A glutamate on one of the target's helices stands out in this site, because both chains of the starting antibody reach it. The target is an IS116/IS110/IS902 family transposase from Neisseria, possibly just one domain, and the binder is an antibody Fv.

Target sequence: MTKYGNRRIRGSLFMAALVAFKNNYFPAFTNRLKKAKKPKMLIIGALMRKILVVAFNLYKTETDFDKTRYQTA

Starting Fv: VH: EVQLVQSGAEVKKPGESLKISCKGSGYFFPASTIAWVRQMPGKGLEWMGMIIPVLDAIRYSPSFQGQVTISADKSITTAYLQWSSLKASDTAMYYCARWEGIGDPYINYWGQGTLVTVSS VL: DIVMTQTPLSSPVTLGQPASISCRSSQSLLDSKGDNKLSWLQQRPGQPPRLLIYKASTRYSGVPDRFSGSGAGTDFTLKISRVEAEDVGVYYCMQELQLPRTFGGGTKVEIK

Here is the predicted structure of the unmutated complex.
């Protein structure tokens, strides 16, 4: 990822993480961090990484599967 | 509850532009795959392309590459399908559909469809 | 692109009798994890498609058990054990192995 790509993606991830935190879309993950008494901004940063992993796995599955799959003949 | 609500039917003339929408709710929109599917009158289904909104990662079917633009606005949880210059052959029903966001992806939710009619 | 060939084009069925729909892919749909990436969709008249079966044989949540999927590799079958009036519509197979996703041509199930 380029330096500019990281900044754009980071901004998108930050807004997505705020939405995920506000609406509790990752309850087990978020509640564990709250029980460990992590500050809100650290929880948001952790959510950003979690969301990136989820999104990248979706992208990788579609991309890698198309380019690296075994072919039938 | 998971919902995909599409914009209303459109009647257009050849050469006009059009942008139709698909608003998702009840799920985590940014880290999900939204696909667009065309169904021409009396015909089957055709996968047009997809977007993963948080990455702005877009993939088109070769048949639709350069013919349409797929985009999303995460702030209002909405995906778009857009033509710069419609043709009569673009007359069809257009569906948005959502893939499961985690694990094995598969299409499990569909919008109600947007009928686009292009005639001179 | 993976070509999906679906037969029959039309399947008129007596109410309460079974229906069987065949789908063949131009290449194996078996992925590296051992899953056959084949889904079945139902489109009732005037409605959007809905998911019935994924991974060739797994019923989606809320789908009646009279719907079953089978097959592997390149040959797949959807069966309806006892057709009900609500089963009228067009059924599509779809491969989810690679992009672009591709569909069979559809099979119209109707009550005769």
């Amino acid at each position: 990822m380029t330096k500019y790509g990281n900044r754009r993606i980071r901004g998108s991830l930050f807004m997505a993480a705020l939405v995920a935190f506000k609406n509790n879309y990752f309850p087990a993950f978020t509640n564990r961090l709250k029980k460990a008494k992590k500050p809100k901004m650290l929880i948001i940063g952790a959510l950003m990484r979690k969301i990136l992993v989820v999104a990248f796995n979706l992208y990788k599955t579609e991309t890698d599967f198309d380019k690296t799959r075994y072919q039938t003949a | 509850e998971v919902q995909l609500v599409q914009s209303g039917a459109e009647v257009k003339k050849p050469g006009e532009s059009l942008k139709i929408s698909c608003k998702g709710s009840g799920y985590f929109f940014p880290a999900s795959t939204i696909a667009w599917v065309r169904q021409m009158p009396g015909k089957g289904l055709e996968w047009m392309g997809m977007i993963i909104p948080v990455l702005d990662a877009i993939r088109y079917s070769p048949s639709f590459q350069g013919q349409v633009t797929i985009s999303a606005d995460k702030s209002i949880t909405t995906a778009y399908l857009q033509w710069s210059s419609l043709k009569a052959s673009d007359t069809a029903m257009y569906y948005c559909a959502r893939w499961e966001g985690i694990g094995d992806p598969y299409i499990n939710y569909w919008g109600q469809g947007t009928l686009v009619t292009v005639s001179s | 692109d993976i070509v999906m060939t679906q037969t029959p084009l039309s399947s008129p069925v007596t109410l309460g009798q079974p229906a069987s729909i065949s789908c063949r892919s131009s290449q194996s749909l078996l992925d590296s994890k051992g899953d056959n990436k084949l889904s079945w969709l139902q489109q009732r008249p005037g409605q959007p498609p809905r998911l019935l079966i994924y991974k060739a044989s797994t019923r989606y949540s809320g789908v009646p058990d009279r719907f079953s999927g089978s097959g592997a590799g390149t040959d797949f079958t959807l069966k309806i054990s006892r057709v009900e009036a609500e089963d009228v519509g067009v059924y599509y197979c779809m491969q989810e192995l690679q992009l672009p996703r591709t569909f069979g041509g559809g099979t119209k199930v109707e009550i005769k």

All structures here are computer models, and the binding effects are predicted from them, not measured. Binder residues carry H: or L: for the heavy or light chain, target residues have no prefix, and numbering is sequential along each chain. Each round modifies the parent sequence, the best design so far.

## Round 1: H:Thr33 and L:Gln27

Together, H:p.Thr33Phe and L:p.Gln27Leu leave predicted affinity essentially unchanged. The phenylalanine rests against Leu58, which threonine only grazes, but the pose shifts and the H:Val54 backbone loses its hydrogen bond to Ser12. Gains and losses may cancel. Light-chain position 27 makes no lasting contact either way, and neither swap is kept.

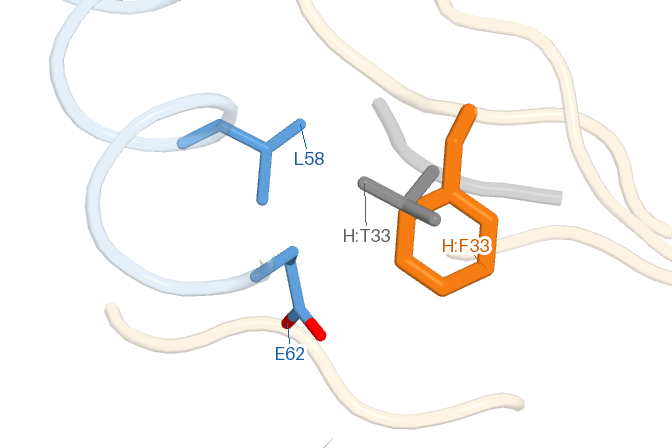
H:p.Thr33Phe beside Leu58 and Glu62, with the old side chain gray, the new one orange and target residues blue. These views use one predicted model apiece and draw its polar contacts as dashes; the description keeps to bonds found in a majority of the models.

## Round 2: H:Ser32 and H:Ile102

Following H:p.Ser32Arg and H:p.Ile102Arg, the target is expected to be bound far better than by the parent sequence. In CDR-H3, H:Ile102 lies against the target's Val54. With the pose shifted, its replacement hydrogen-bonds to the Thr61 backbone, makes a backbone hydrogen bond with Glu62 and forms a salt bridge with Asp64.

A long, positive side chain suits this acidic patch. H:Arg32 only skims Leu58, as serine does, so position 102 is the likelier contributor, though neither swap is tested alone. Both carry forward.

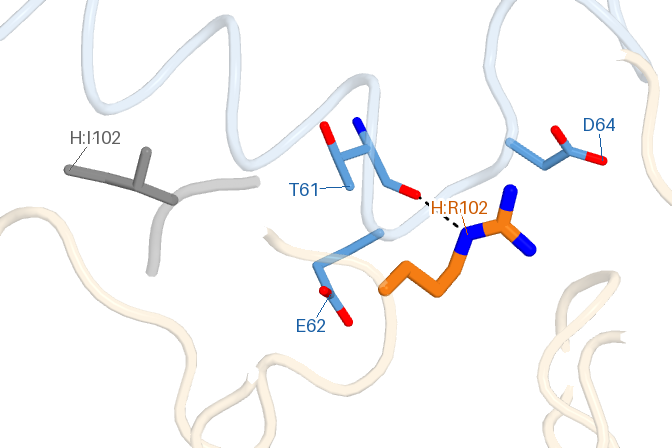
H:p.Ile102Arg with Thr61, Glu62 and Asp64, the old binder superimposed on the new pose.

## Round 3: H:Gly101 and L:Leu99

The variant with H:p.Gly101Leu and L:p.Leu99Pro is predicted to bind more weakly than the parent sequence. The glycine's backbone hydrogen bond to Glu62 disappears, and leucine finds no stable partner. In CDR-L3, proline gives up the packing of L:Leu99 against Thr63. Either loss could loosen the hold around the acidic patch, and the parent sequence stays.

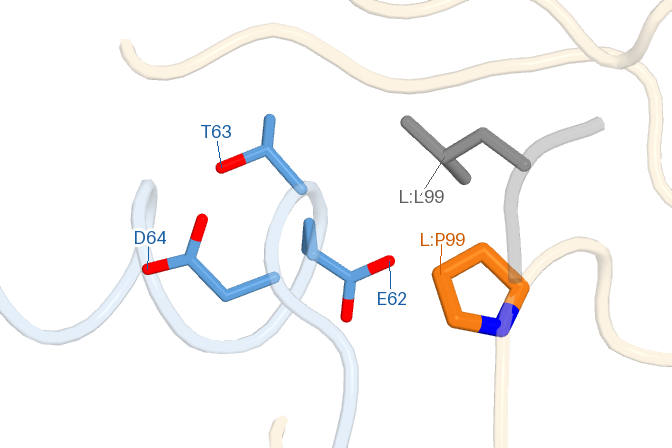
L:p.Leu99Pro near Glu62, Thr63 and Asp64.

## Round 4: H:Phe28 and H:Glu100

With H:p.Phe28Thr and H:p.Glu100Asn installed, the Fv is modelled as a far inferior binder. In the parent sequence, H:Phe28 of CDR-H1 nestles among Ala16, Ala20, Tyr25, Phe26 and Ile51, while H:Glu100 leans on Leu58. Threonine seems too small for that hydrophobic pocket, but the variant yields no reliable pose to check this against. Both swaps are dropped.

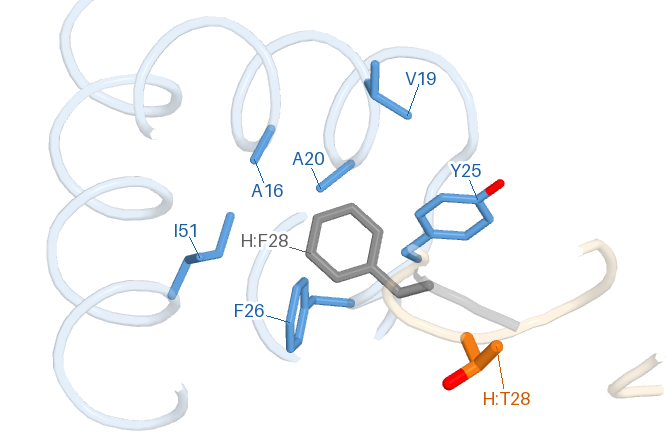
H:p.Phe28Thr with Ala16, Ala20, Tyr25, Phe26 and Ile51.

## Round 5: H:Ala31 and L:Leu97

Within the binding loops, H:p.Ala31Leu and L:p.Leu97Glu have a neutral influence on computed binding. Leucine presses against Ile51, Val54 and Ala55, which alanine hardly reaches, and the glutamate gains a salt bridge and a backbone hydrogen bond with Lys67. Packing is lost elsewhere, including H:Val54 on Ile51 and H:Arg102 on Thr61, which may offset those gains. The parent sequence stands.

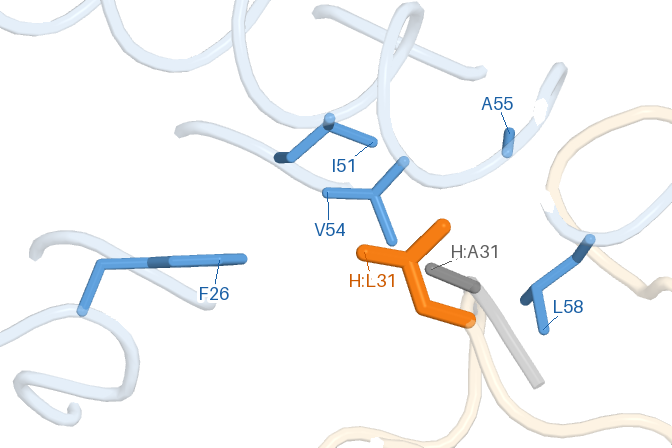
H:p.Ala31Leu beside Ile51, Val54 and Ala55.

## Round 6: H:Arg102 and L:Arg101

The swaps H:p.Arg102Tyr and L:p.Arg101Asn sharply decrease predicted affinity. They remove the arginines that pair with Asp64 and Glu62, respectively, and the variant cannot be placed with confidence. Losing positive charge opposite these carboxylates is a plausible cause, though each arginine's share is unknown. Both arginines stay.

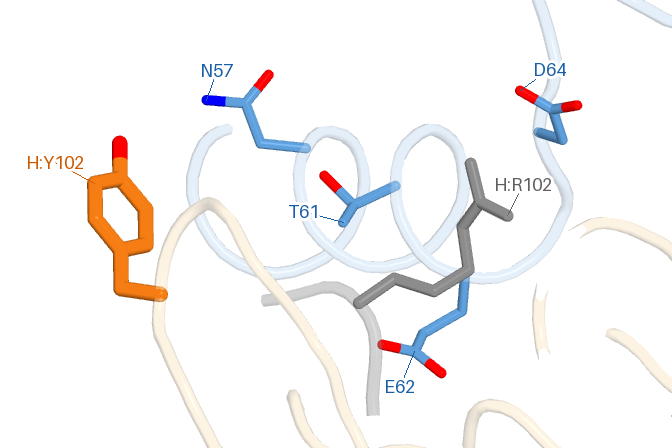
H:p.Arg102Tyr with Thr61, Glu62 and Asp64, the variant superimposed on the earlier design's pose.

## Round 7: H:Ala31 and H:Arg59

After H:p.Ala31Trp and H:p.Arg59Ile, the target is predicted to be bound far worse than by the parent sequence. Both original residues make only glancing contacts, H:Ala31 around Ile51 and H:Arg59 with Tyr59 and Thr63. The variant's pose is uncertain, so contacts explain little. Tryptophan may overfill a space that accepts leucine, or the arginine may matter indirectly. Neither swap is kept.

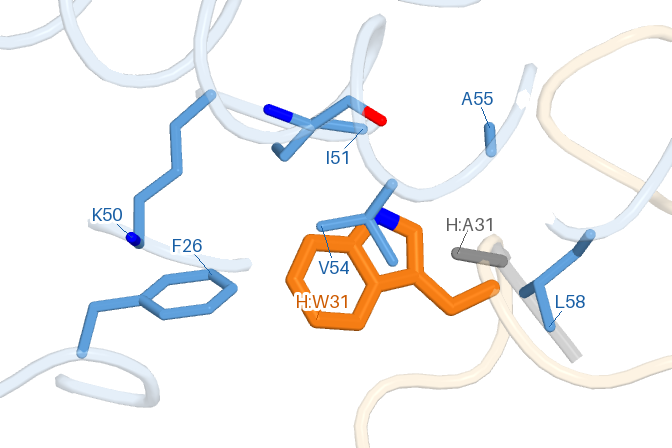
H:p.Ala31Trp with Phe26, Ile51, Val54, Ala55 and Leu58.

## Round 8: H:Arg32 and H:Gly101

The variant carrying H:p.Arg32Ala and H:p.Gly101Arg is expected to bind more strongly than the parent sequence. H:Arg101 retains glycine's backbone hydrogen bond to Glu62 and adds packing against Thr61 and Glu62, a hydrogen bond to the Thr61 backbone and a salt bridge with Asp64.

It appears to take over the job of H:Arg102, which now lies against Leu58 instead of Thr61, so CDR-H3 may cover the site more fully. Position 32 still just brushes Leu58, although a contribution from it cannot be excluded. Both swaps enter the parent sequence.

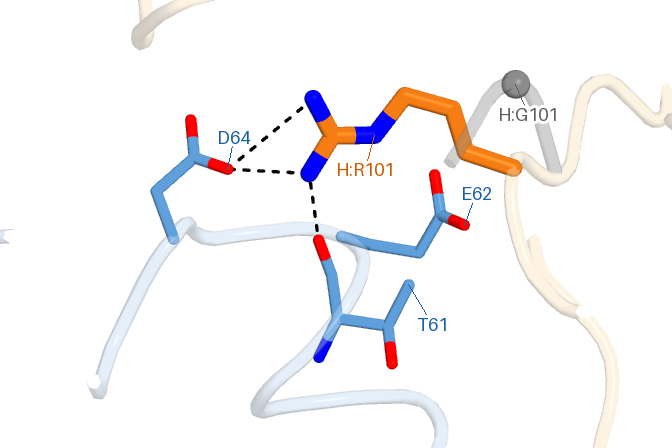
H:p.Gly101Arg beside Thr61, Glu62 and Asp64.

## Round 9: H:Pro30 and H:Ala32

With H:p.Pro30Phe and H:p.Ala32Ser in place, the Fv is predicted to be a roughly equivalent binder. Phenylalanine extends proline's contact with Ala16 to Met15 and Val19, while serine stays at the fringe of Leu58. However, H:Val54 leaves Ile51 and framework residue H:Lys74 loses its hydrogen bond to Ser12, apparently an even trade. Nothing carries forward.

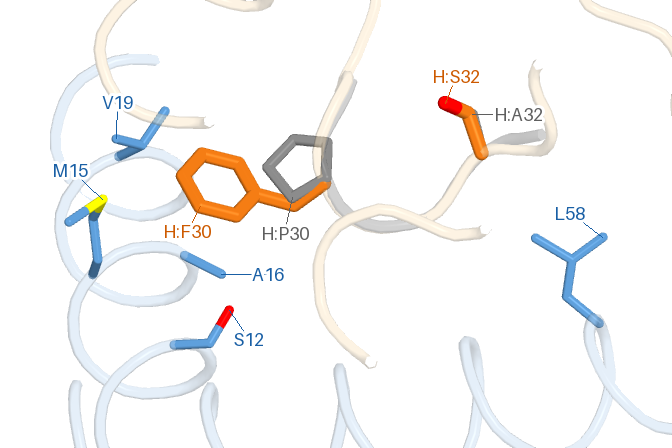
H:p.Pro30Phe and H:p.Ala32Ser with Ser12, Met15, Ala16, Val19 and Leu58.

## Round 10: H:Met50 and H:Glu100

In the binding region, H:p.Met50Tyr and H:p.Glu100Lys strongly disfavor modelled binding. Tyrosine keeps methionine's contact with Glu62, but lysine lets go of Leu58. The hydrogen bonds from H:Arg101 to Thr61 and H:Tyr27 to Tyr25 also vanish. A lysine directly before the arginines might unsettle CDR-H3 through repulsion, or the rigid tyrosine might crowd its neighbours. The pair is discarded.

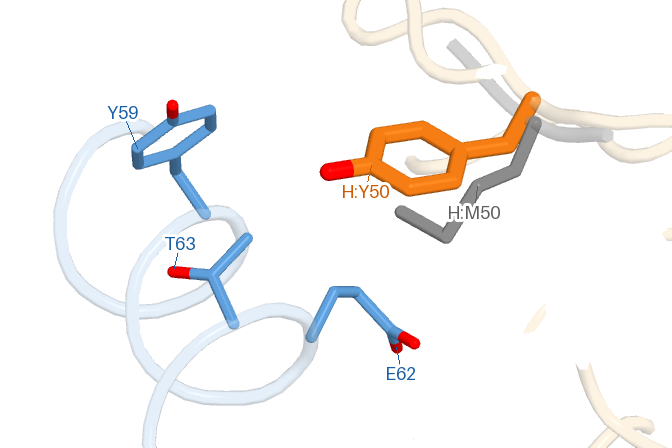
H:p.Met50Tyr near Tyr59, Glu62 and Thr63.

## Round 11: H:Phe28 and H:Thr33

Combining H:p.Phe28Arg and H:p.Thr33Tyr greatly lowers computed affinity. Arginine abandons the phenylalanine's pocket and merely grazes Tyr25, probably because burying a charge there is costly. H:Tyr33 settles against Leu58 and Glu62, but H:Met50 loses Glu62 and H:Val54 loses its hydrogen bond to Ser12. The parent sequence is retained.

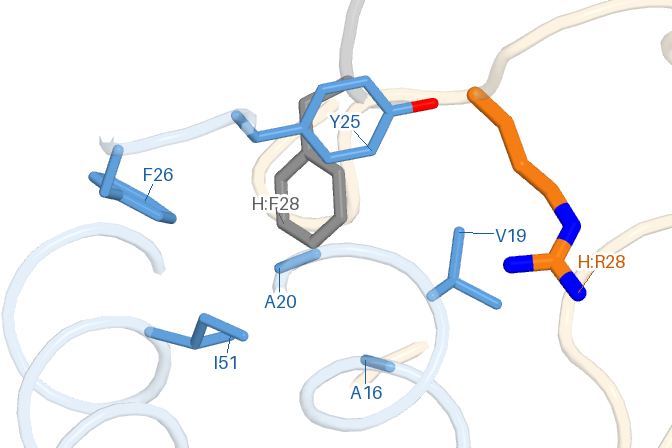
H:p.Phe28Arg with Ala16, Ala20, Tyr25, Phe26 and Ile51.

## Round 12: H:Ala31 and H:Ala32

Following H:p.Ala31Val and H:p.Ala32Ser, the target is expected to be bound about as well as by the parent sequence. Valine meets the target's Val54 and Ala55 more closely than alanine does, and serine adds no contact. As with leucine at position 31, H:Val54 loses Ile51, suggesting that moderate bulk here just redistributes packing. Neither swap is adopted.

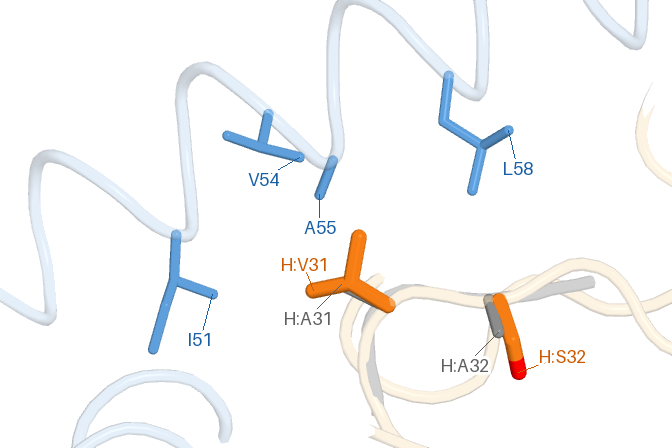
H:p.Ala31Val and H:p.Ala32Ser with Ile51, Val54, Ala55 and Leu58.

## Round 13: H:Ala32 and H:Thr33

The variant with H:p.Ala32Ser and H:p.Thr33Ser shows predicted binding on par with the parent sequence. H:Ser33 sits against Leu58 and Glu62, which threonine only skims, and position 32 remains marginal. These conservative swaps seem too modest to matter, and the parent sequence stays.

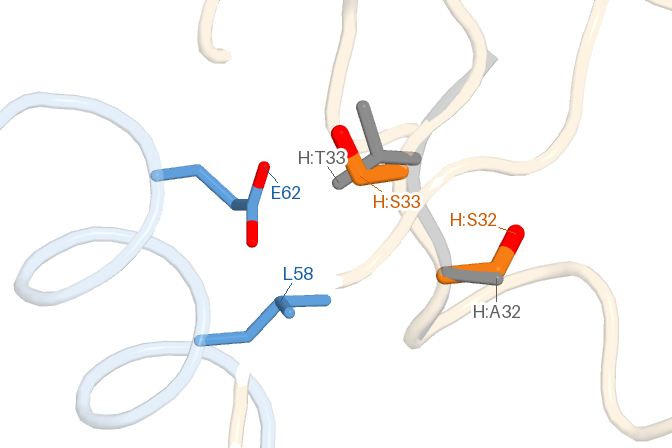
H:p.Thr33Ser and H:p.Ala32Ser near Leu58 and Glu62.

## Round 14: H:Ala32 and H:Pro53

With H:p.Ala32Met and H:p.Pro53Asn installed, the Fv is expected to be a much poorer binder. The original residues scarcely reach Leu58 and Ser12, respectively, and the variant has no dependable pose, so contacts offer no explanation. Since position 32 accommodates even arginine in an earlier parent sequence, I suspect the proline helps shape CDR-H2, though this pair cannot establish that. Both swaps are dropped.

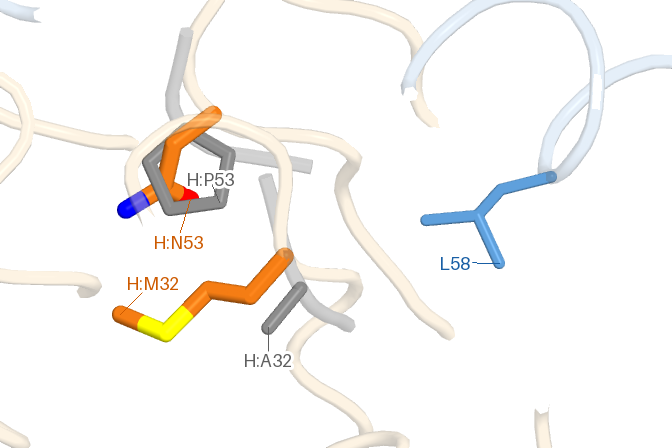
H:p.Ala32Met and H:p.Pro53Asn, shown with Leu58.

## Round 15: H:Phe28 and H:Ile52

At the interface, H:p.Phe28Trp and H:p.Ile52Met heavily disfavor predicted binding. Tryptophan, perhaps too large for the pocket, only brushes Tyr25, while neighbouring H:Phe29 picks up Phe26 and Val54. Methionine keeps isoleucine's contacts with Leu58 and Tyr59 and adds Ala55, but H:Val54 and H:Lys74 lose their hydrogen bonds to Ser12. Neither swap is kept.

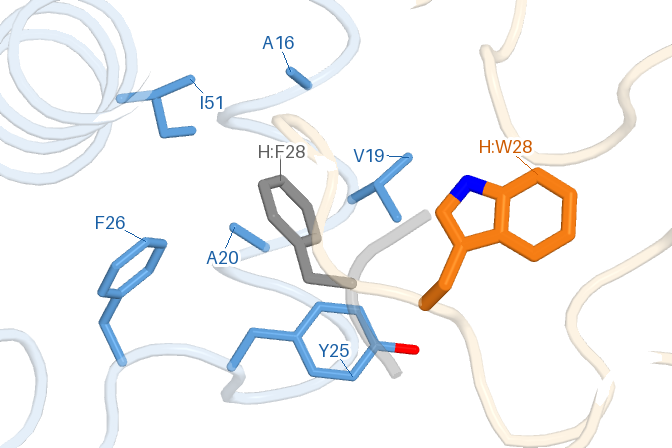
H:p.Phe28Trp with Ala16, Ala20, Tyr25, Phe26 and Ile51.

## What this target wants

The round 8 design ranks best, with predicted binding far better than the start and a confidently modelled interface. Its net changes are H:p.Ser32Ala, H:p.Gly101Arg and H:p.Ile102Arg.

Final Fv: VH: EVQLVQSGAEVKKPGESLKISCKGSGYFFPAATIAWVRQMPGKGLEWMGMIIPVLDAIRYSPSFQGQVTISADKSITTAYLQWSSLKASDTAMYYCARWERRGDPYINYWGQGTLVTVSS VL: DIVMTQTPLSSPVTLGQPASISCRSSQSLLDSKGDNKLSWLQQRPGQPPRLLIYKASTRYSGVPDRFSGSGAGTDFTLKISRVEAEDVGVYYCMQELQLPRTFGGGTKVEIK

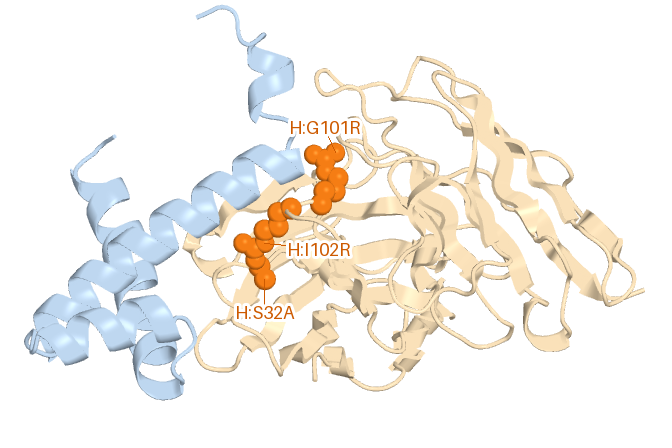
The whole final complex, with the target pale blue, the binder pale orange and side chains that differ from the start as orange spheres.

The swaps all come in pairs, so preferences at single positions are inferences. The predictions favor arginines facing the acidic stretch from Thr61 to Asp64: H:Arg101 pairing with Asp64, L:Arg101 with Glu62, and H:Arg102 alongside on Leu58. In the hydrophobic pocket by Tyr25 and Phe26, they favor H:Phe28 over smaller, charged or bulkier replacements. Between these anchors, nonpolar H:Ile52, H:Val54 and H:Leu55 cover the helical surface.

Heavy-chain positions 30 to 33 tolerate a range of side chains, but extra packing there brings no predicted gain. The predictions argue against stripping positive charge from the acidic patch or replacing H:Phe28. More tentatively, they favor avoiding tryptophan at heavy-chain position 31 and keeping H:Met50, H:Pro53, H:Glu100 and L:Leu99.